The target is an HTH merR-type domain-containing protein from Pseudomonadota.

Target sequence: MFSIGELAKQVEIKITTIRYYEQIGLIKEPMRSLGNQRRYNEAHIKQLRFAKHARELGFTLEAISSLMEMEATAKNDCGKIDQIAKQHLQHVKDKIVLLIKLQTELERMVSGCDNKCYVIESLSDHHLCTTEHKLTVLEDSKAR

Starting antibody Fv, numbered sequentially along each chain (H: heavy, L: light; target residues carry no prefix): VH: QVQLQQSGPELEKPGASVKISCKASGYTFTSYNINWVKQSHGKSLEWIGLIAPIFTFSSYNQKFRGKATLTVDKSSSTAYMDLLSLTSEDSAVYFCARGGNPRLGADYWGSGTPVTVSS VL: DIELTQSPAIMSASPGEKVTMTCSASSSLDDVHWYQQKSGTSPKRWIYDTSKLSSGVPGRFSGSGSGNSYSLTISSVEAEDDATYYCQQRDNGPYTFGSGTKVEIK

All structures and binding outcomes here are computed predictions, with no measurements behind them.

## Variant 1: H:L50E + H:S59A + L:R90E

H:L50 rests against E69, H:S59 hydrogen-bonds to T73, and L:R90 forms a salt bridge with E69. Together, the mutations are predicted to weaken binding severely. No reliable pose emerges. Replacing the salt bridge with acids crowded around E69 is probably repulsive, though the individual effects cannot be separated.

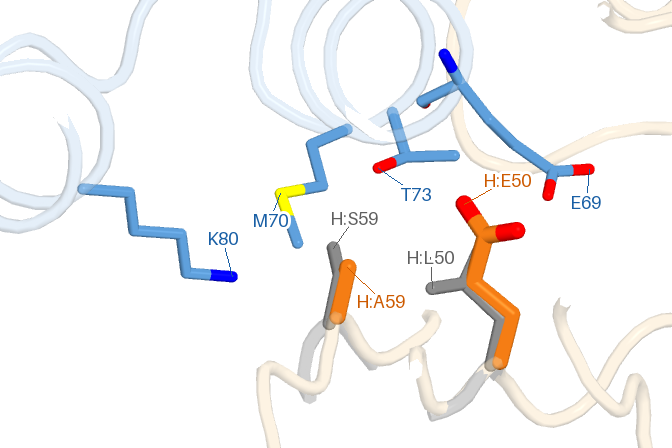
H:L50E and H:S59A laid onto the earlier pose near E69, M70, T73 and K80, with old side chains gray, new ones orange and target residues blue. Only one of the repeated predictions is pictured each time, with dashes for its possible hydrogen bonds; a bond that most other predictions lack is treated as absent in the text.

## Variant 2: H:S59Q

H:S59, in CDR-H2, both touches and hydrogen-bonds to T73. The mutation spares predicted affinity, and the starting design remains the running best. Glutamine bonds to the T73 backbone and reaches K80, apparently trading one polar arrangement for an equivalent one.

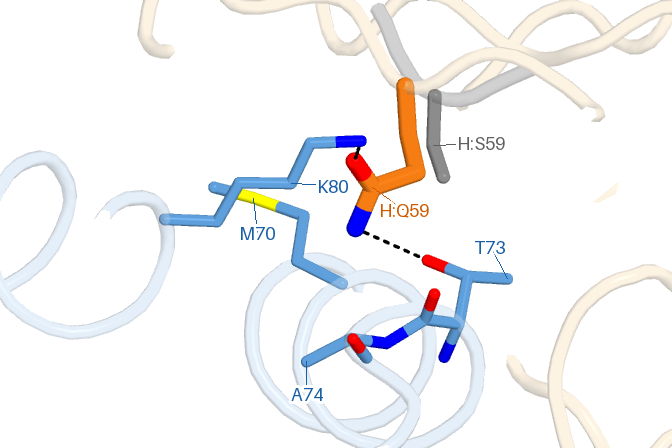
H:S59Q with M70, T73, A74 and K80.

## Variant 3: H:L50A

H:L50, also in CDR-H2, leans on E69. Taken on its own, H:L50A appears binding-neutral in the model and is not kept. Alanine only grazes E69 and M70. H:N35 gains a hydrogen bond to E69, perhaps offsetting lost bonds from CDR-H3 to S65 and S66.

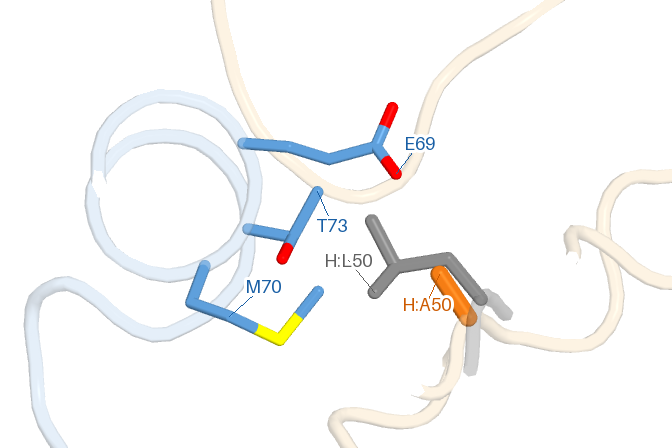
H:L50A with E69, M70 and T73.

## Variant 4: H:G100A

H:G100, in CDR-H3, makes a main-chain hydrogen bond with S66. H:G100A is expected to strengthen the complex and becomes the running best. The contacts do not explain why: alanine merely brushes S65, S66 and E69, and H:N101 loses its bond to G25. Alanine may restrict the loop's flexibility.

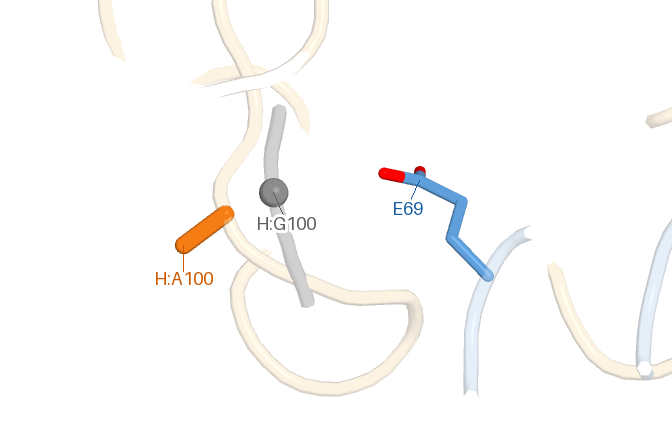
H:G100A beside E69.

## Variant 5: H:R103D

H:R103, in CDR-H3, lies along G25, I27 and K28 and bonds to the G25 backbone. The predicted affinity with H:R103D trails that of the running best by a wide margin. The model finds no dependable pose. A new negative charge may be unwelcome on a surface that carries E29 and E69.

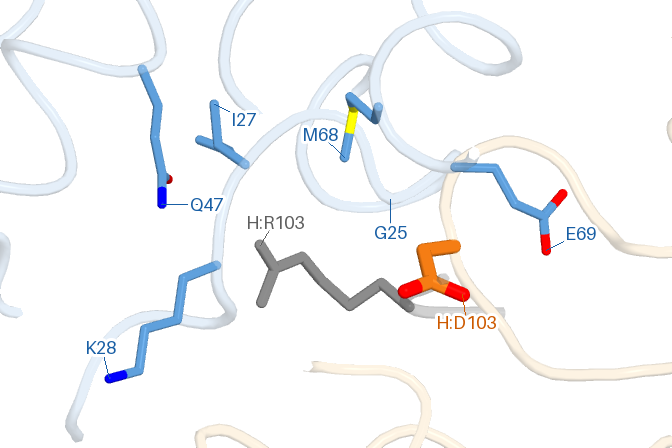
H:R103D laid onto the earlier pose, with G25, I27, K28, Q47, M68 and E69.

## Variant 6: H:S59T + H:N101I + H:P102L

H:S59 bonds to T73, H:N101 bonds to S65 and the I24 backbone, and H:P102 sits against M68 and E69. The combination sharply weakens predicted binding. It cannot be placed with confidence. Losing both the asparagine's polar group and the proline's rigidity could unsettle CDR-H3, but no single mutation can be blamed.

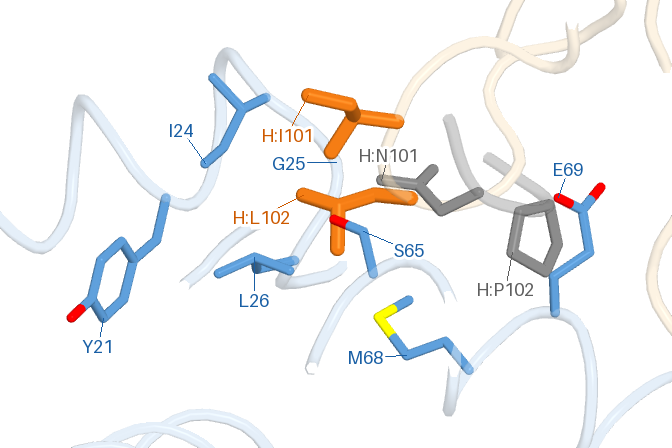
H:N101I and H:P102L laid onto the earlier pose, near I24, G25, S65, M68 and E69.

## Variant 7: H:F57I

H:F57, in CDR-H2, contacts M70, K80 and I84. The mutation boosts predicted affinity and joins H:G100A in the running best. Isoleucine keeps K80 and I84 and adds Q83, while H:L50 picks up M70. A compact, branched hydrophobe seems to fit this helical surface better than a ring.

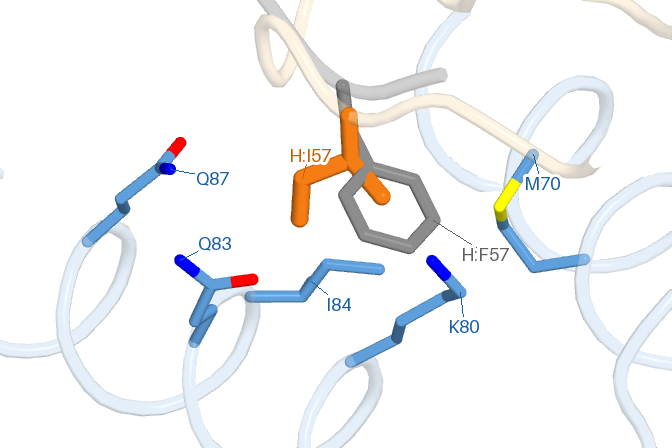
H:F57I with M70, K80, Q83, I84 and Q87.

## Variant 8: H:L104F

H:L104, in CDR-H3, touches I24 and G25. Taken on its own, H:L104F appears to disfavor binding in the model. The ring reaches only the same residues, while the H:N101 bond to S65 and the H:L50 contact with M70 disappear. In this loop context, the extra bulk probably displaces its neighbors.

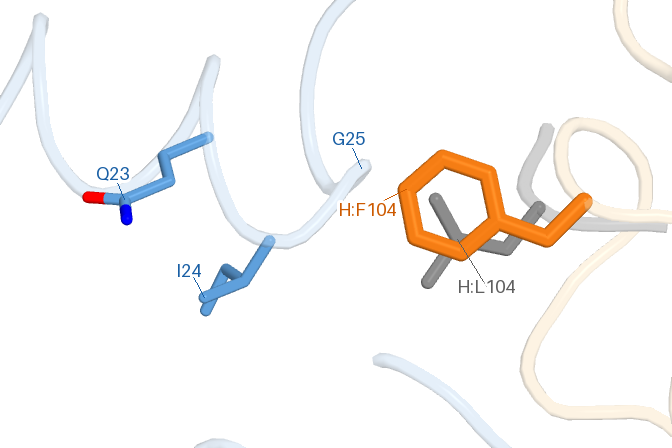
H:L104F with Q23, I24 and G25.

## Variant 9: H:S59F

H:S59 now bonds to both the side chain and backbone of T73. H:S59F is expected to weaken the complex. Phenylalanine meets M70, A74 and K80 but cannot supply those bonds. Since glutamine was tolerated, a polar link to T73 seems to matter more than small size.

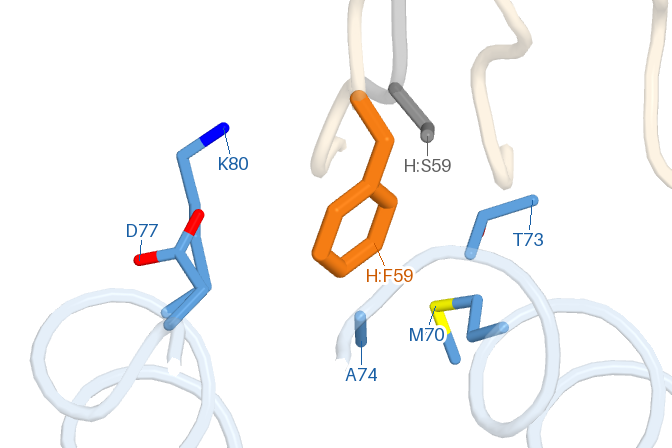
H:S59F with M70, T73, A74, D77 and K80.

## Variant 10: L:N92S

L:N92, in CDR-L3, hydrogen-bonds to K75. The predicted affinity with L:N92S roughly equals that of the running best, which stays unchanged. Serine makes the same bond, so either small polar residue seems adequate.

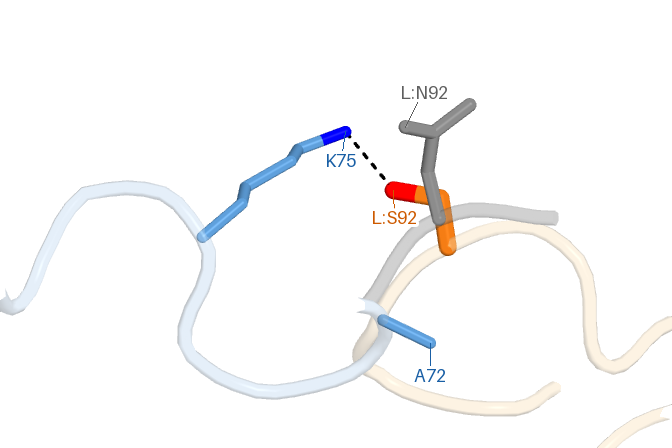
L:N92S with A72 and K75.

## Variant 11: H:I57T + H:A100S + H:P102K

H:I57 contacts K80, Q83 and I84, H:A100 skims S65, S66 and E69, and H:P102 rests on M68 and E69. This set weakens predicted binding. Threonine touches M70 and K80 but lets go of Q83 and I84, serine changes little, and lysine hardly reaches E69. Lost nonpolar packing at H:57, H:102 or both is a plausible cause.

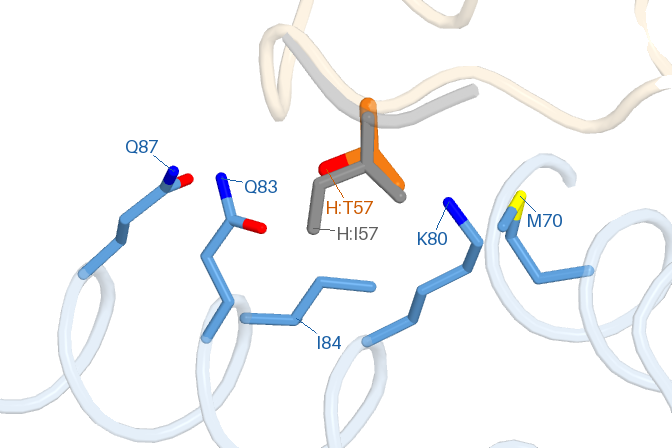
H:I57T with M70, K80, Q83, I84 and Q87.

## Variant 12: H:I57F + H:P102L + L:K52N

H:I57 lies against K80, Q83 and I84, H:P102 against M68 and E69, and L:K52, in CDR-L2, against E29. These mutations heavily compromise predicted affinity. Phenylalanine gives up Q83, leucine keeps the proline's partners, and asparagine bonds to E29, while H:N101 leaves S65. Undoing H:F57I probably contributes, and a looser loop or the lost charge near E29 may add to it.

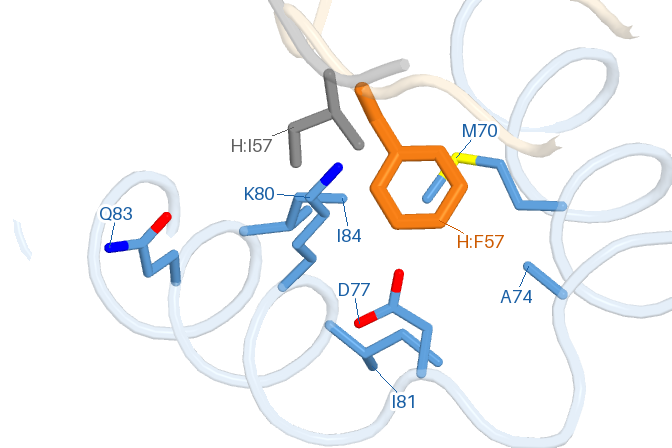
H:I57F with its surroundings, including M70, A74, K80, Q83 and I84.

## Variant 13: H:R103S + H:L104F + L:N92S

H:R103 covers G25, I27 and K28, H:L104 touches I24 and G25, and L:N92 bonds to K75. Taken together, the mutations appear to favor binding in the model, and all three enter the running best. H:S103 touches K28 and bonds to Q47, H:F104 spreads over G25, I27, K28 and E29, and L:S92 makes only glancing contact. H:T30 and H:S31 also gain bonds to E62.

Alone, H:L104F was unfavorable and L:N92S neutral. Removing the arginine may free the surface that the ring now occupies, although H:R103S is never tested separately.

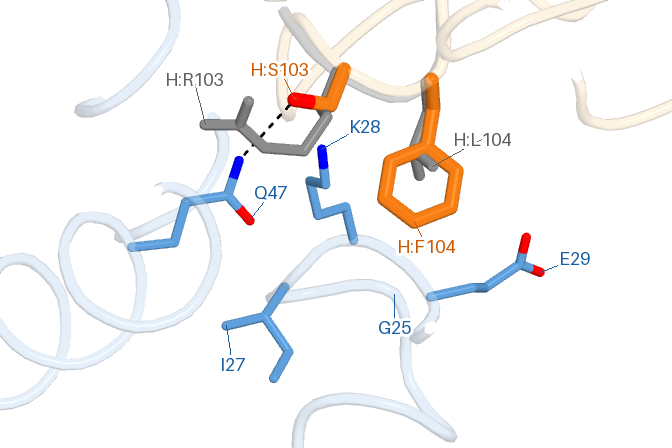
H:R103S and H:L104F with G25, I27, K28, E29 and Q47, the old binder laid onto the new pose.

## Variant 14: H:S31L

H:S31, in CDR-H1, hydrogen-bonds to E62. H:S31L is expected to leave the complex about as strong as before and is not carried forward. Leucine rests against E62, so packing can apparently stand in for the bond.

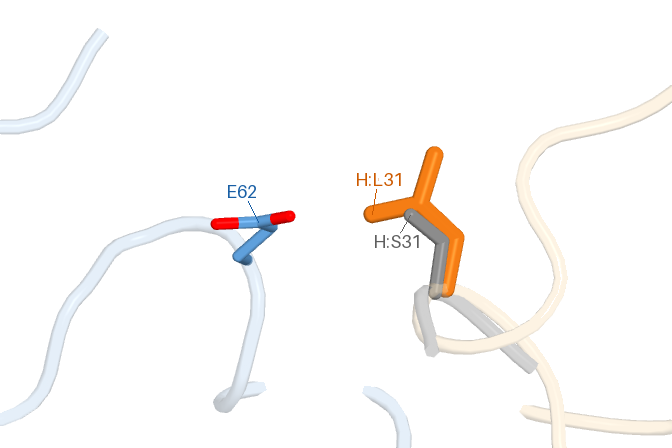
H:S31L beside E62.

## Variant 15: L:Y95F

L:Y95, in CDR-L3, bonds to E69 and contacts E69 and T73. The computed affinity with L:Y95F about matches that of the running best, which keeps its tyrosine. The ring retains its packing and adds A72, while H:N35 gains a bond to E69, possibly covering for the missing hydroxyl.

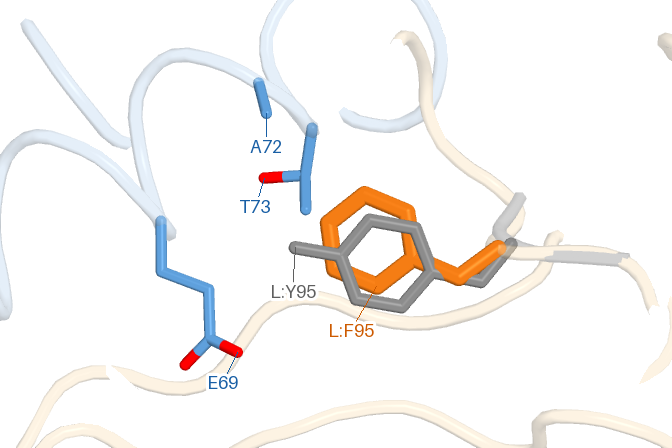
L:Y95F with E69, A72 and T73.

## Variant 16: L:G93H

L:G93, in CDR-L3, forms a backbone hydrogen bond with A72. L:G93H weakens predicted binding. Histidine bonds to the E69 backbone and presses on A72 and T73, while H:S59 and H:L50 lose their hold on T73. The added side chain likely disturbs a close fit at the helix end.

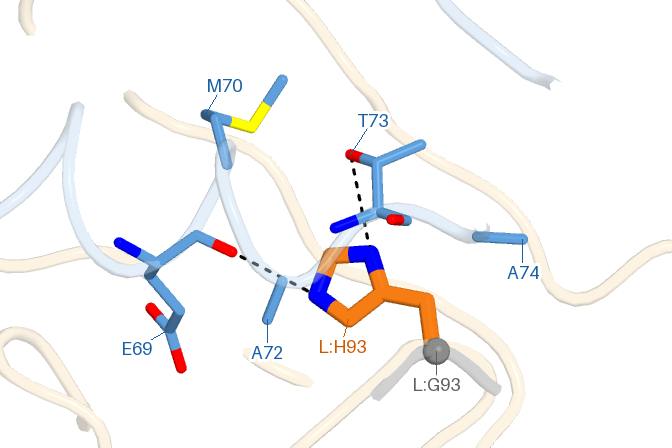
L:G93H with E69, M70, A72, T73 and A74.

## What the predictions favor

The best design is variant 13, carrying H:F57I + H:G100A + H:R103S + H:L104F + L:N92S. It is predicted to bind far better than the start, with a confidently modelled interface.

Final sequence: VH: QVQLQQSGPELEKPGASVKISCKASGYTFTSYNINWVKQSHGKSLEWIGLIAPIFTISSYNQKFRGKATLTVDKSSSTAYMDLLSLTSEDSAVYFCARGANPSFGADYWGSGTPVTVSS VL: DIELTQSPAIMSASPGEKVTMTCSASSSLDDVHWYQQKSGTSPKRWIYDTSKLSSGVPGRFSGSGSGNSYSLTISSVEAEDDATYYCQQRDSGPYTFGSGTKVEIK

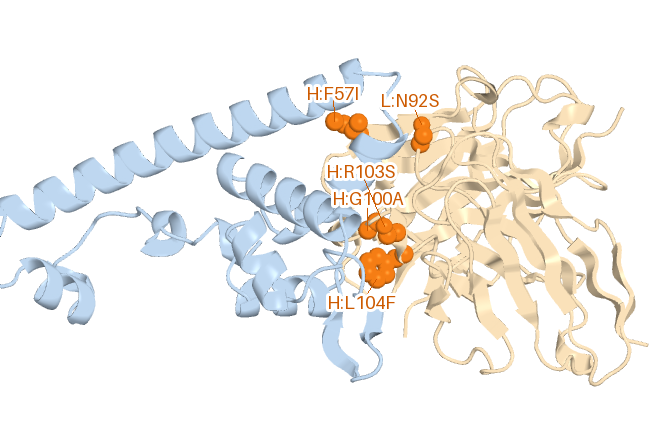
The final complex, with the target pale blue, the binder pale orange and side chains that differ from the start as orange spheres.

The predictions favor a grip centered on the helix from E62 to T73. E69 takes a salt bridge from L:R90 and hydrogen bonds from H:N33 and L:Y95, though the tyrosine hydroxyl is dispensable. T73 prefers a hydrogen-bonding partner at H:59, serine or glutamine, with glycine at L:93 beside A72. The surface formed by A63, L67, M70 and I84 suits hydrophobic CDR-H2 residues, with phenylalanine at H:55 and isoleucine at H:57.

In CDR-H3, the models favor alanine at H:100 and serine at H:103 paired with phenylalanine at H:104, facing the G25–E29 loop. H:N101 and H:P102 are best retained, although they were changed only in combinations. H:31, H:50 and L:92 tolerate the single swaps to leucine, alanine and serine, respectively.

The predictions argue against acids around E69 or at H:103, aromatic rings at H:57, H:59 or L:93, and enlarging H:104 while arginine remains beside it.